Side-chain recognition at a surface of the molybdopterin synthase catalytic subunit

The surface that this minibinder covers on the molybdopterin synthase catalytic subunit of Alphaproteobacteria has two adjoining parts. In one, a loop offers exposed backbone groups beside tryptophan and tyrosine rings. In the other, a helix presents a leucine among charged residues.

Target sequence: MISIFDKNFDPEHYLSTFRQQNLGSGAICNFVGMVRRDDGCDDGCDDDLISLKLEHHPRLTQKSIEDIASAAQLRLRLDDILIIHRIGEMAYGEPIVLVAIASKHRRDAFAAADFIMDGLKTRALFWKKEIRRSGDIWIEPRVQDYADAARWK

Starting binder sequence, 89 residues: SKEEVEALEKGLLPFLDVIMDNMPKGLDPLEKMAFIMRKMMDYLSEEKPDAADEVEEIYEEAKENHSDADEAYEEFIDDLEELAERYNQ

Predicted starting complex, target first:
Amino acid sequence: MISIFDKNFDPEHYLSTFRQQNLGSGAICNFVGMVRRDDGCDDGCDDDLISLKLEHHPRLTQKSIEDIASAAQLRLRLDDILIIHRIGEMAYGEPIVLVAIASKHRRDAFAAADFIMDGLKTRALFWKKEIRRSGDIWIEPRVQDYADAARWK
Amino acid sequence: SKEEVEALEKGLLPFLDVIMDNMPKGLDPLEKMAFIMRKMMDYLSEEKPDAADEVEEIYEEAKENHSDADEAYEEFIDDLEELAERYNQ
Repeated sequence: MISIFDKNFDPEHYLSTFRQQNLGSGAICNFVGMVRRDDGCDDGCDDDLISLKLEHHPRLTQKSIEDIASAAQLRLRLDDILIIHRIGEMAYGEPIVLVAIASKHRRDAFAAADFIMDGLKTRALFWKKEIRRSGDIWIEPRVQDYADAARWK
Repeated sequence: SKEEVEALEKGLLPFLDVIMDNMPKGLDPLEKMAFIMRKMMDYLSEEKPDAADEVEEIYEEAKENHSDADEAYEEFIDDLEELAERYNQ
């Protein structure tokens, strides 16, 4: 299942269903991305951040995520993939993304979750905006995000 | 950025040139397409909605026409350059 949600969601609910659908798999791995006060910035980006907003293209963003999942499936031996990505305005502590993988072996599950997350940060068509008291700023993928994605070429 | 805004004021072709000059090095074709799409749509959606609509179609067609990412990127860039020439100021 690959879905974009415009409201807060409970990762545990979807993980429970995903595990029950993949009882025959040898490994299940998941990653939950969360909003933090600084959204990945340790170097003084913490002043006046009010919230994080993600925008999408109503058609093209879904397709871009599906393409990332298909690339993972071609690269690795996977039994099932779950991707839920949040859009809209998000508060501190809310889930941004859930990626869950079912596979025969743990190496494929870990690799697929890592590969998909690198793809979501660099190839998915999201527009990320920090909402601050000083003004709103559109945020591009970081240099490290591109470096992490380059591991898979 | 200020450079990107100034280029867009001169036309879509100078704007595309600045986007590509400022693109991080070492990106794969799909990352390049996503980078360019995020920039084009961010600046065009409110100011030039007809051009934004054509950029969406160009992106979608390039990906639909080619399973090879390098070929998709080549078509994407060629069609964007052609669009930019038509929207010449």

The binder's third helix lies against target Thr122 through Trp127 and reaches Glu140 and Tyr146. Its fourth helix covers target His57, Arg59, Leu60 and Asp67. All structures and binding effects described here come from computation, not measurement. Each candidate is made from and compared with the reference, the best design so far, which is initially the starting binder.

1. With Pro24→Ile, predicted binding goes down. In the reference, this binder loop proline rests against target Tyr146, whereas the candidate has no reliable bound pose. Proline both restrains the backbone and fits well against aromatic rings, so isoleucine may be a poor substitute despite being nonpolar.

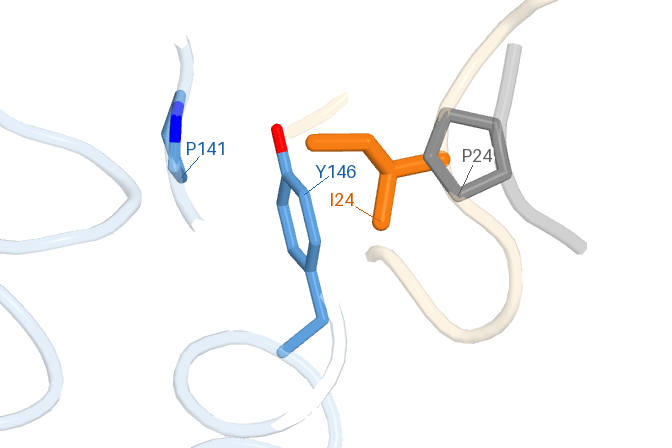
Pro24→Ile overlaid on the reference pose near target Pro141 and Tyr146, with the old side chain gray, the new one orange and target residues blue. Here and below, any dashes link polar atoms that lie close in one sampled model; the discussion ignores those that don't recur across predictions.

2. In the Tyr59→Glu candidate, modelled recognition of the target is poorer than in the reference. The tyrosine, on the binder's fourth helix, covers target Leu60 and Leu125. With glutamate the binder cannot be placed with confidence, plausibly because a carboxylate is costly to bury against leucines.

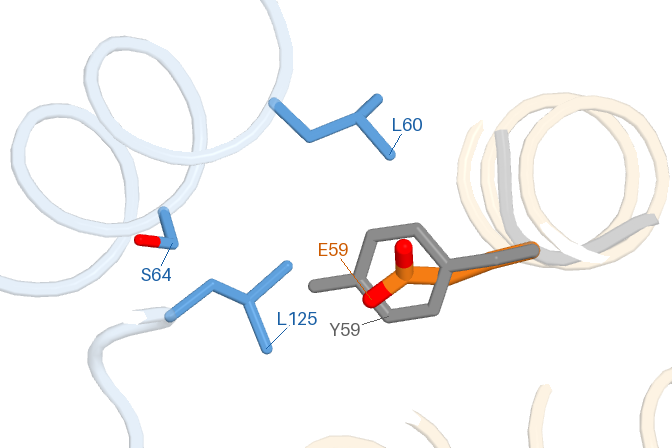
Tyr59→Glu overlaid on the reference pose beside target Leu60, Ser64 and Leu125.

3. Introducing Lys39→Tyr into the binder decreases its predicted affinity. The lysine extends from the third helix to form a salt bridge with target Glu140. Tyrosine cannot supply that positive charge, a likely reason for the loss, although the candidate's pose is too uncertain to show what the ring does.

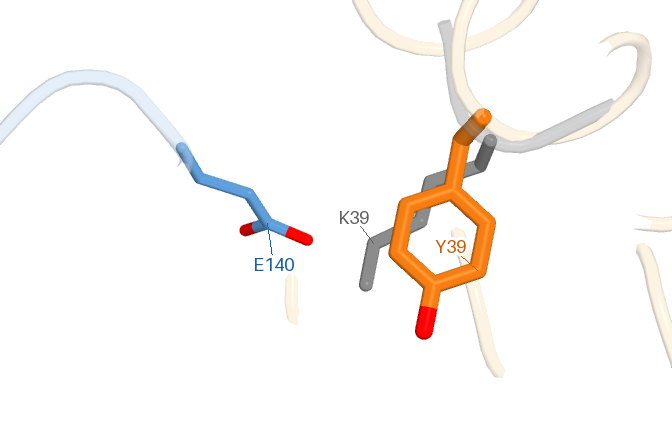
Lys39→Tyr overlaid on the reference pose next to target Glu140.

4. Binding is predicted to fall with Glu31→Val. This third-helix glutamate hydrogen-bonds to target Thr122 and lies against both Thr122 and Arg123. The valine side chain cannot make that bond, which may matter in this setting, and no dependable complex emerges. The starting binder remains the reference.

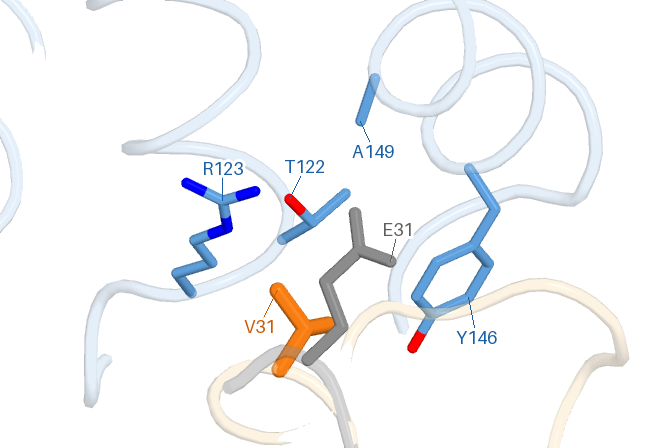
Glu31→Val overlaid on the reference pose among target Thr122, Arg123, Tyr146 and Ala149.

5. In the Glu60→Trp candidate, computed recognition is about equal to that of the reference. The fourth-helix glutamate pairs with target Arg59 and touches Leu60, while tryptophan lies across target Arg59, Leu60 and Lys63. Binder Arg38 also loses its hydrogen bond to the target Thr122 backbone. Broader packing seems to offset the lost polar contacts, and the mutation is not kept.

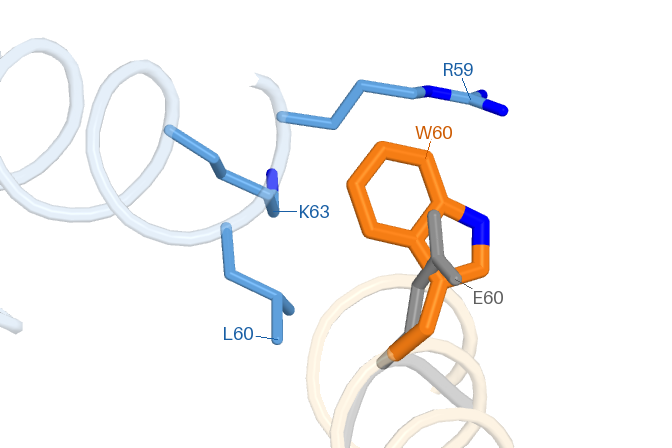
Glu60→Trp with target Arg59, Leu60 and Lys63.

6. Introducing Arg38→Lys lowers the binder's expected affinity. From the third helix, arginine hydrogen-bonds to target Tyr146 and the backbone of Thr122 and Ala124, and rests against Trp127 and Pro141, while its own backbone bonds to Trp127. Lysine preserves the charge but gives no reliable pose. The site probably needs the flat guanidinium group, which donates hydrogen bonds in several directions.

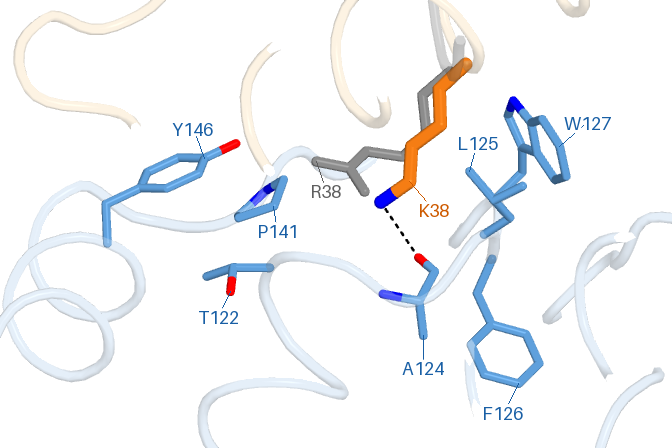
Arg38→Lys among target Thr122, Ala124, Trp127, Pro141 and Tyr146.

7. With Asp42→Gln, predicted binding goes up. The short aspartate on the third helix only grazes target Trp127 and Trp138. Glutamine settles against both rings and hydrogen-bonds to target Glu140, presumably helped by its extra length and by a neutral amide that donates where aspartate would repel. Binder Arg38 gains contact with target Phe126, and binder Lys39 adds packing against Glu140. Meanwhile binder Leu30 leaves target Arg123, and binder Glu31 loses its hydrogen bond and packing with target Thr122. This candidate becomes the reference.

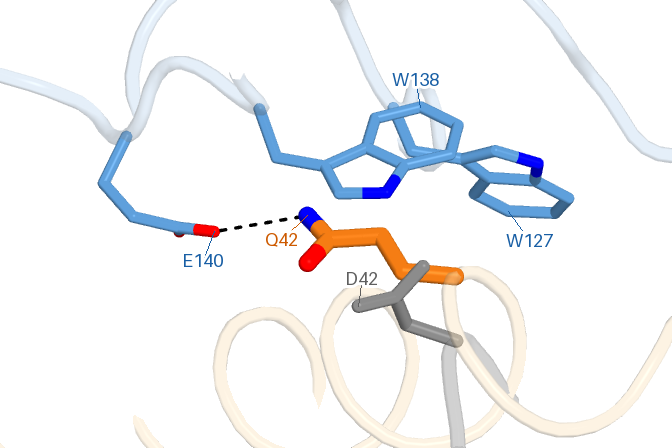
Asp42→Gln with target Trp127, Trp138 and Glu140.

8. The Tyr59→Ala candidate is modelled to recognize the target about as well as the reference. Alanine gives up the ring's packing against target Leu60 and Leu125 and scarcely reaches Leu60. The contacts do not explain why this costs so little, but bulk appears dispensable here. The reference keeps tyrosine.

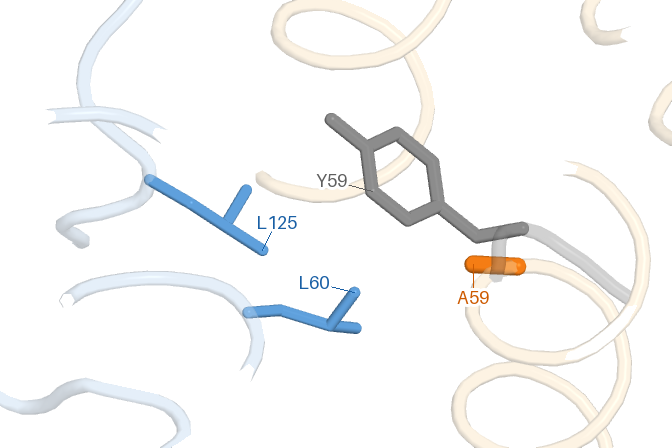
Tyr59→Ala beside target Leu60 and Leu125.

9. Introducing Tyr59→Phe leaves predicted affinity essentially unchanged. Phenylalanine covers target Leu60 and Leu125 just as tyrosine does, suggesting that the hydroxyl adds little at this nonpolar patch. The mutation is not carried forward.

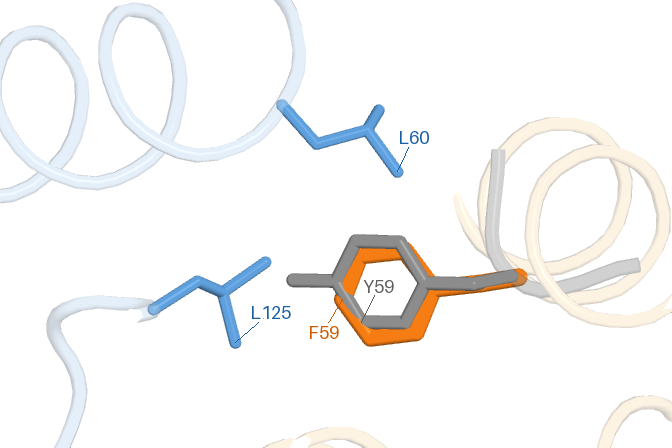
Tyr59→Phe beside target Leu60 and Leu125.

10. With Glu31→Val, now made alongside binder Gln42, computed binding rises sharply. In this reference the glutamate touches target Arg123 and forms a salt bridge with Lys153, while valine fits against target Thr122, Arg123 and Tyr146. Binder Phe35 also reaches Tyr146, and binder Arg38 trades its Phe126 contact for renewed hydrogen bonds with target Ala124 and Trp127. Binder Asp28 loses its contacts with target Arg123 and Lys153. The contrast with candidate 4 shows a dependence on position 42: perhaps, with the glutamate's bond to Thr122 already gone, valine has less to replace. This candidate becomes the reference.

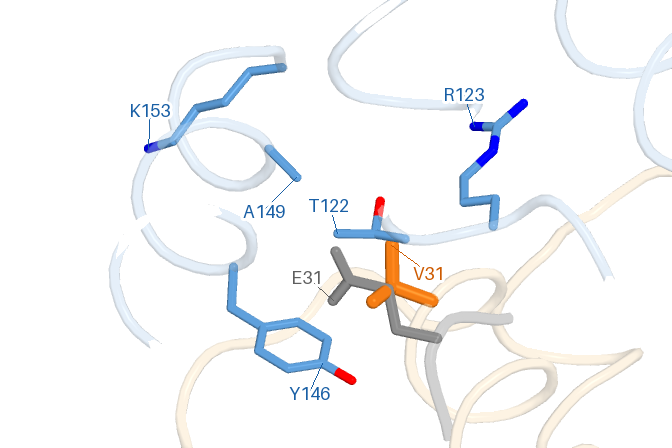
Glu31→Val among target Thr122, Arg123, Tyr146, Ala149 and Lys153.

11. In the Asp28→Glu candidate, predicted recognition is poorer than in the reference. The aspartate, in a binder loop, makes no lasting target contact, whereas the longer glutamate forms a salt bridge with target Lys153. Binder Arg38 and Gln42 gain some packing, but binder Phe35 leaves target Tyr146, and Arg38 loses its hydrogen bonds with target Ala124 and Trp127. The new ion pair may be worth too little to pay for this rearrangement, and aspartate stays.

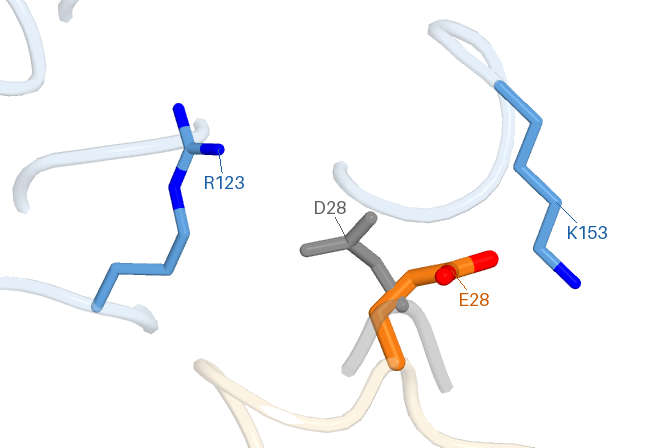
Asp28→Glu near target Arg123 and Lys153.

12. Introducing Leu27→Arg decreases modelled affinity. The leucine, in a binder loop, lies against target Tyr146. In the candidate the binder sits differently, with the new arginine touching target Pro141 and hydrogen-bonding to the backbone of Thr122, Ala124 and Phe126. Binder Arg38 occupies much of that site in the reference, so the added arginine may compete for it and favor a poorer arrangement.

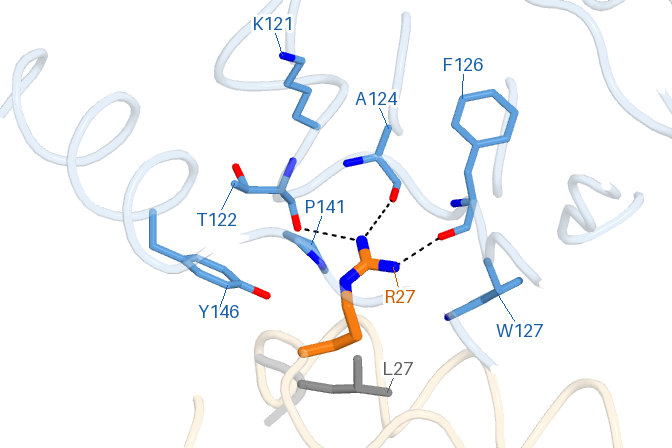
Leu27→Arg with the reference overlaid on the candidate's pose, near target Thr122, Ala124, Phe126, Pro141 and Tyr146.

13. With Met37→Phe, predicted binding stays about level. The third-helix methionine touches target Leu125, and phenylalanine extends this contact to Leu60 and Trp127. Binder Tyr59, however, loses its packing against Leu60. The ring may simply redistribute nonpolar contact, and the reference keeps methionine.

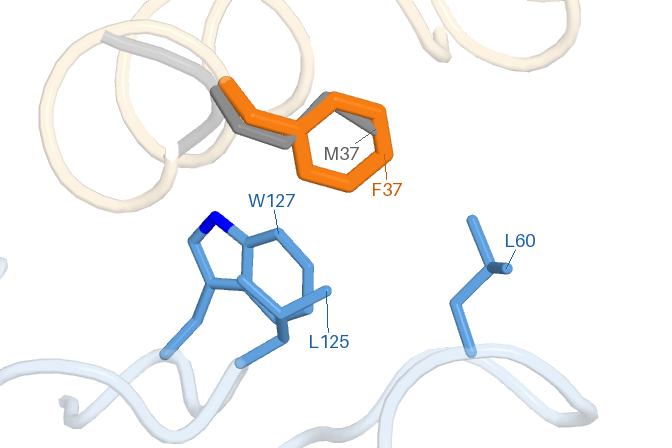
Met37→Phe with target Leu60, Leu125 and Trp127.

14. In the Tyr59→Gln candidate, computed recognition is far poorer than in the reference. Tyrosine covers target Leu60 and Leu125, while glutamine yields no trustworthy pose. Since alanine and phenylalanine are tolerated in an earlier reference, loss of the ring alone is an unlikely cause. Together with the glutamate result, this suggests a penalty for placing a strongly polar group against the leucines.

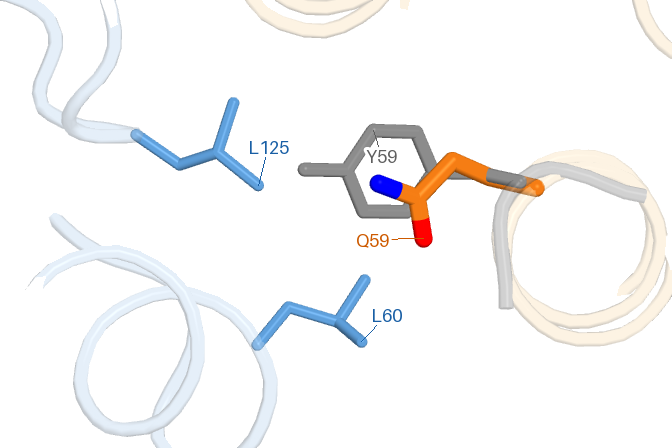
Tyr59→Gln beside target Leu60 and Leu125.

15. Introducing Arg38→Thr greatly decreases predicted affinity. Arginine's hydrogen bonds with target Thr122, Ala124, Trp127 and Tyr146 disappear, and the binder adopts another pose in which threonine touches target His57. Threonine is presumably too short to span the original site and, like lysine, lacks the guanidinium group that seems to organize it.

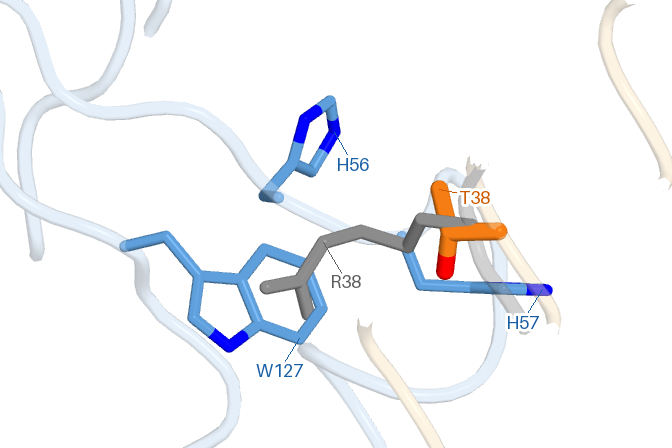
Arg38→Thr with the reference overlaid on the candidate's pose, near target His56, His57 and Trp127.

16. Binding is expected to hold roughly steady with Val31→Thr. Of valine's contacts with target Thr122, Arg123 and Tyr146, threonine retains only the last, and binder Tyr59 also slips off target Leu60. The two side chains have a similar branched shape, so a compact, uncharged group against Tyr146 may suffice when binder Gln42 is present. Valine is retained.

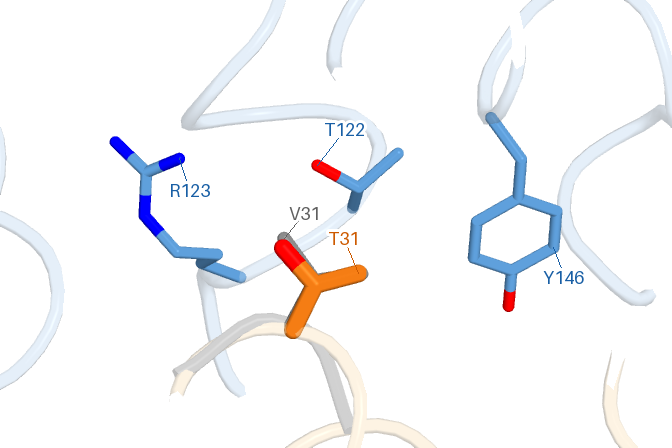
Val31→Thr with target Thr122, Arg123 and Tyr146.

17. In the Glu56→Val candidate, predicted recognition is improved over the reference. The fourth-helix glutamate hydrogen-bonds to target His57 and lies against His57 and Leu60. Valine keeps the packing without the bond, and may gain because no charge has to shed water beside the leucine. Binder Phe35, Arg38 and Gln42 change contacts just as in candidate 11, so those shifts alone do not explain the improvement. This candidate becomes the reference.

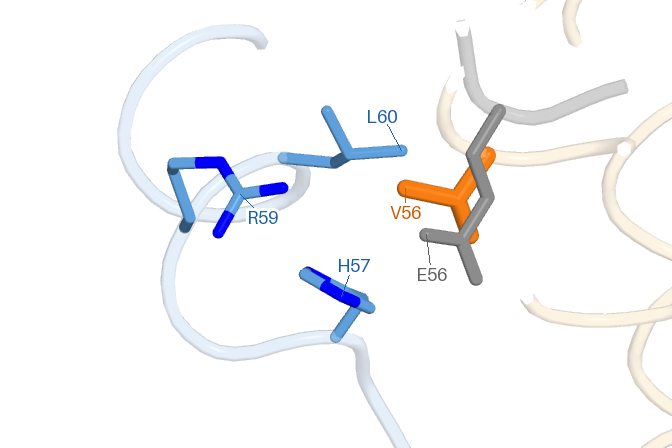
Glu56→Val with target His57, Arg59 and Leu60.

18. Introducing Gln42→Asp sharply decreases computed affinity. The reversion removes the hydrogen bond to target Glu140 and leaves only glancing contact with Trp127 and Trp138. Binder Met37, Arg38 and Lys39 lose packing against target Leu125, Phe126 and Glu140, respectively. Binder Phe35 returns to target Tyr146 and Arg38 regains hydrogen bonds, evidently without compensating. As in candidate 7, the longer neutral amide appears to suit this acidic, aromatic corner, and glutamine stays.

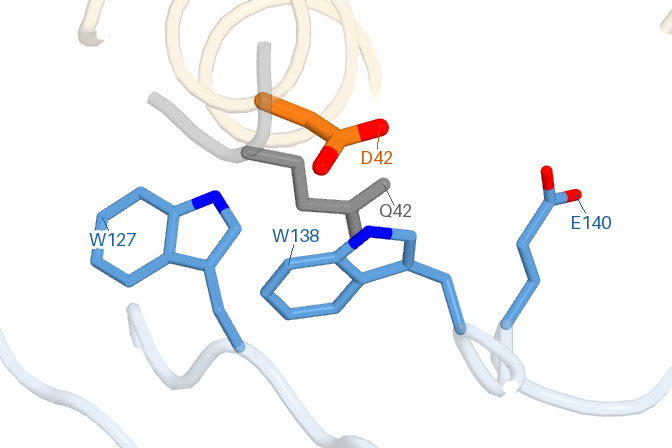
Gln42→Asp with target Trp127, Trp138 and Glu140.

The best design overall is candidate 17, which carries Glu31→Val, Asp42→Gln and Glu56→Val. It is predicted to bind far better than the starting binder, and its interface is modelled with confidence.

Final binder sequence: SKEEVEALEKGLLPFLDVIMDNMPKGLDPLVKMAFIMRKMMQYLSEEKPDAADEVVEIYEEAKENHSDADEAYEEFIDDLEELAERYNQ

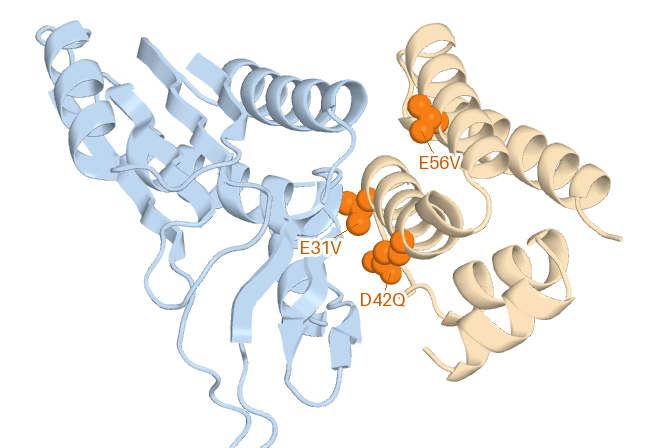
The whole final complex, with the target pale blue, the binder pale orange and the side chains that differ from the start as orange spheres.

The predictions favor a binder anchored by its third helix. Position 38 calls for arginine, which links the target backbone at Thr122 with Trp127 and Tyr146, and neither lysine nor threonine replaces it. Position 42 favors glutamine over aspartate against target Trp127, Trp138 and Glu140, with binder Lys39 supplying the opposite charge to Glu140. Once that glutamine is present, position 31 favors a small branched residue, valine or threonine. In the preceding binder loop, Pro24 and Leu27 are best kept against target Tyr146.

On the fourth helix, the predictions favor largely nonpolar side chains facing target Leu60: valine at position 56, and tyrosine, phenylalanine or even alanine at 59. Binder Glu60 and Lys63 pair with target Arg59 and Asp67, although tryptophan serves about as well at 60. The changes to avoid include glutamate or glutamine at 59, a potentially competing arginine at 27 and a longer acid at 28. Larger aromatic residues at 37 and 60 add contact without improving predicted binding.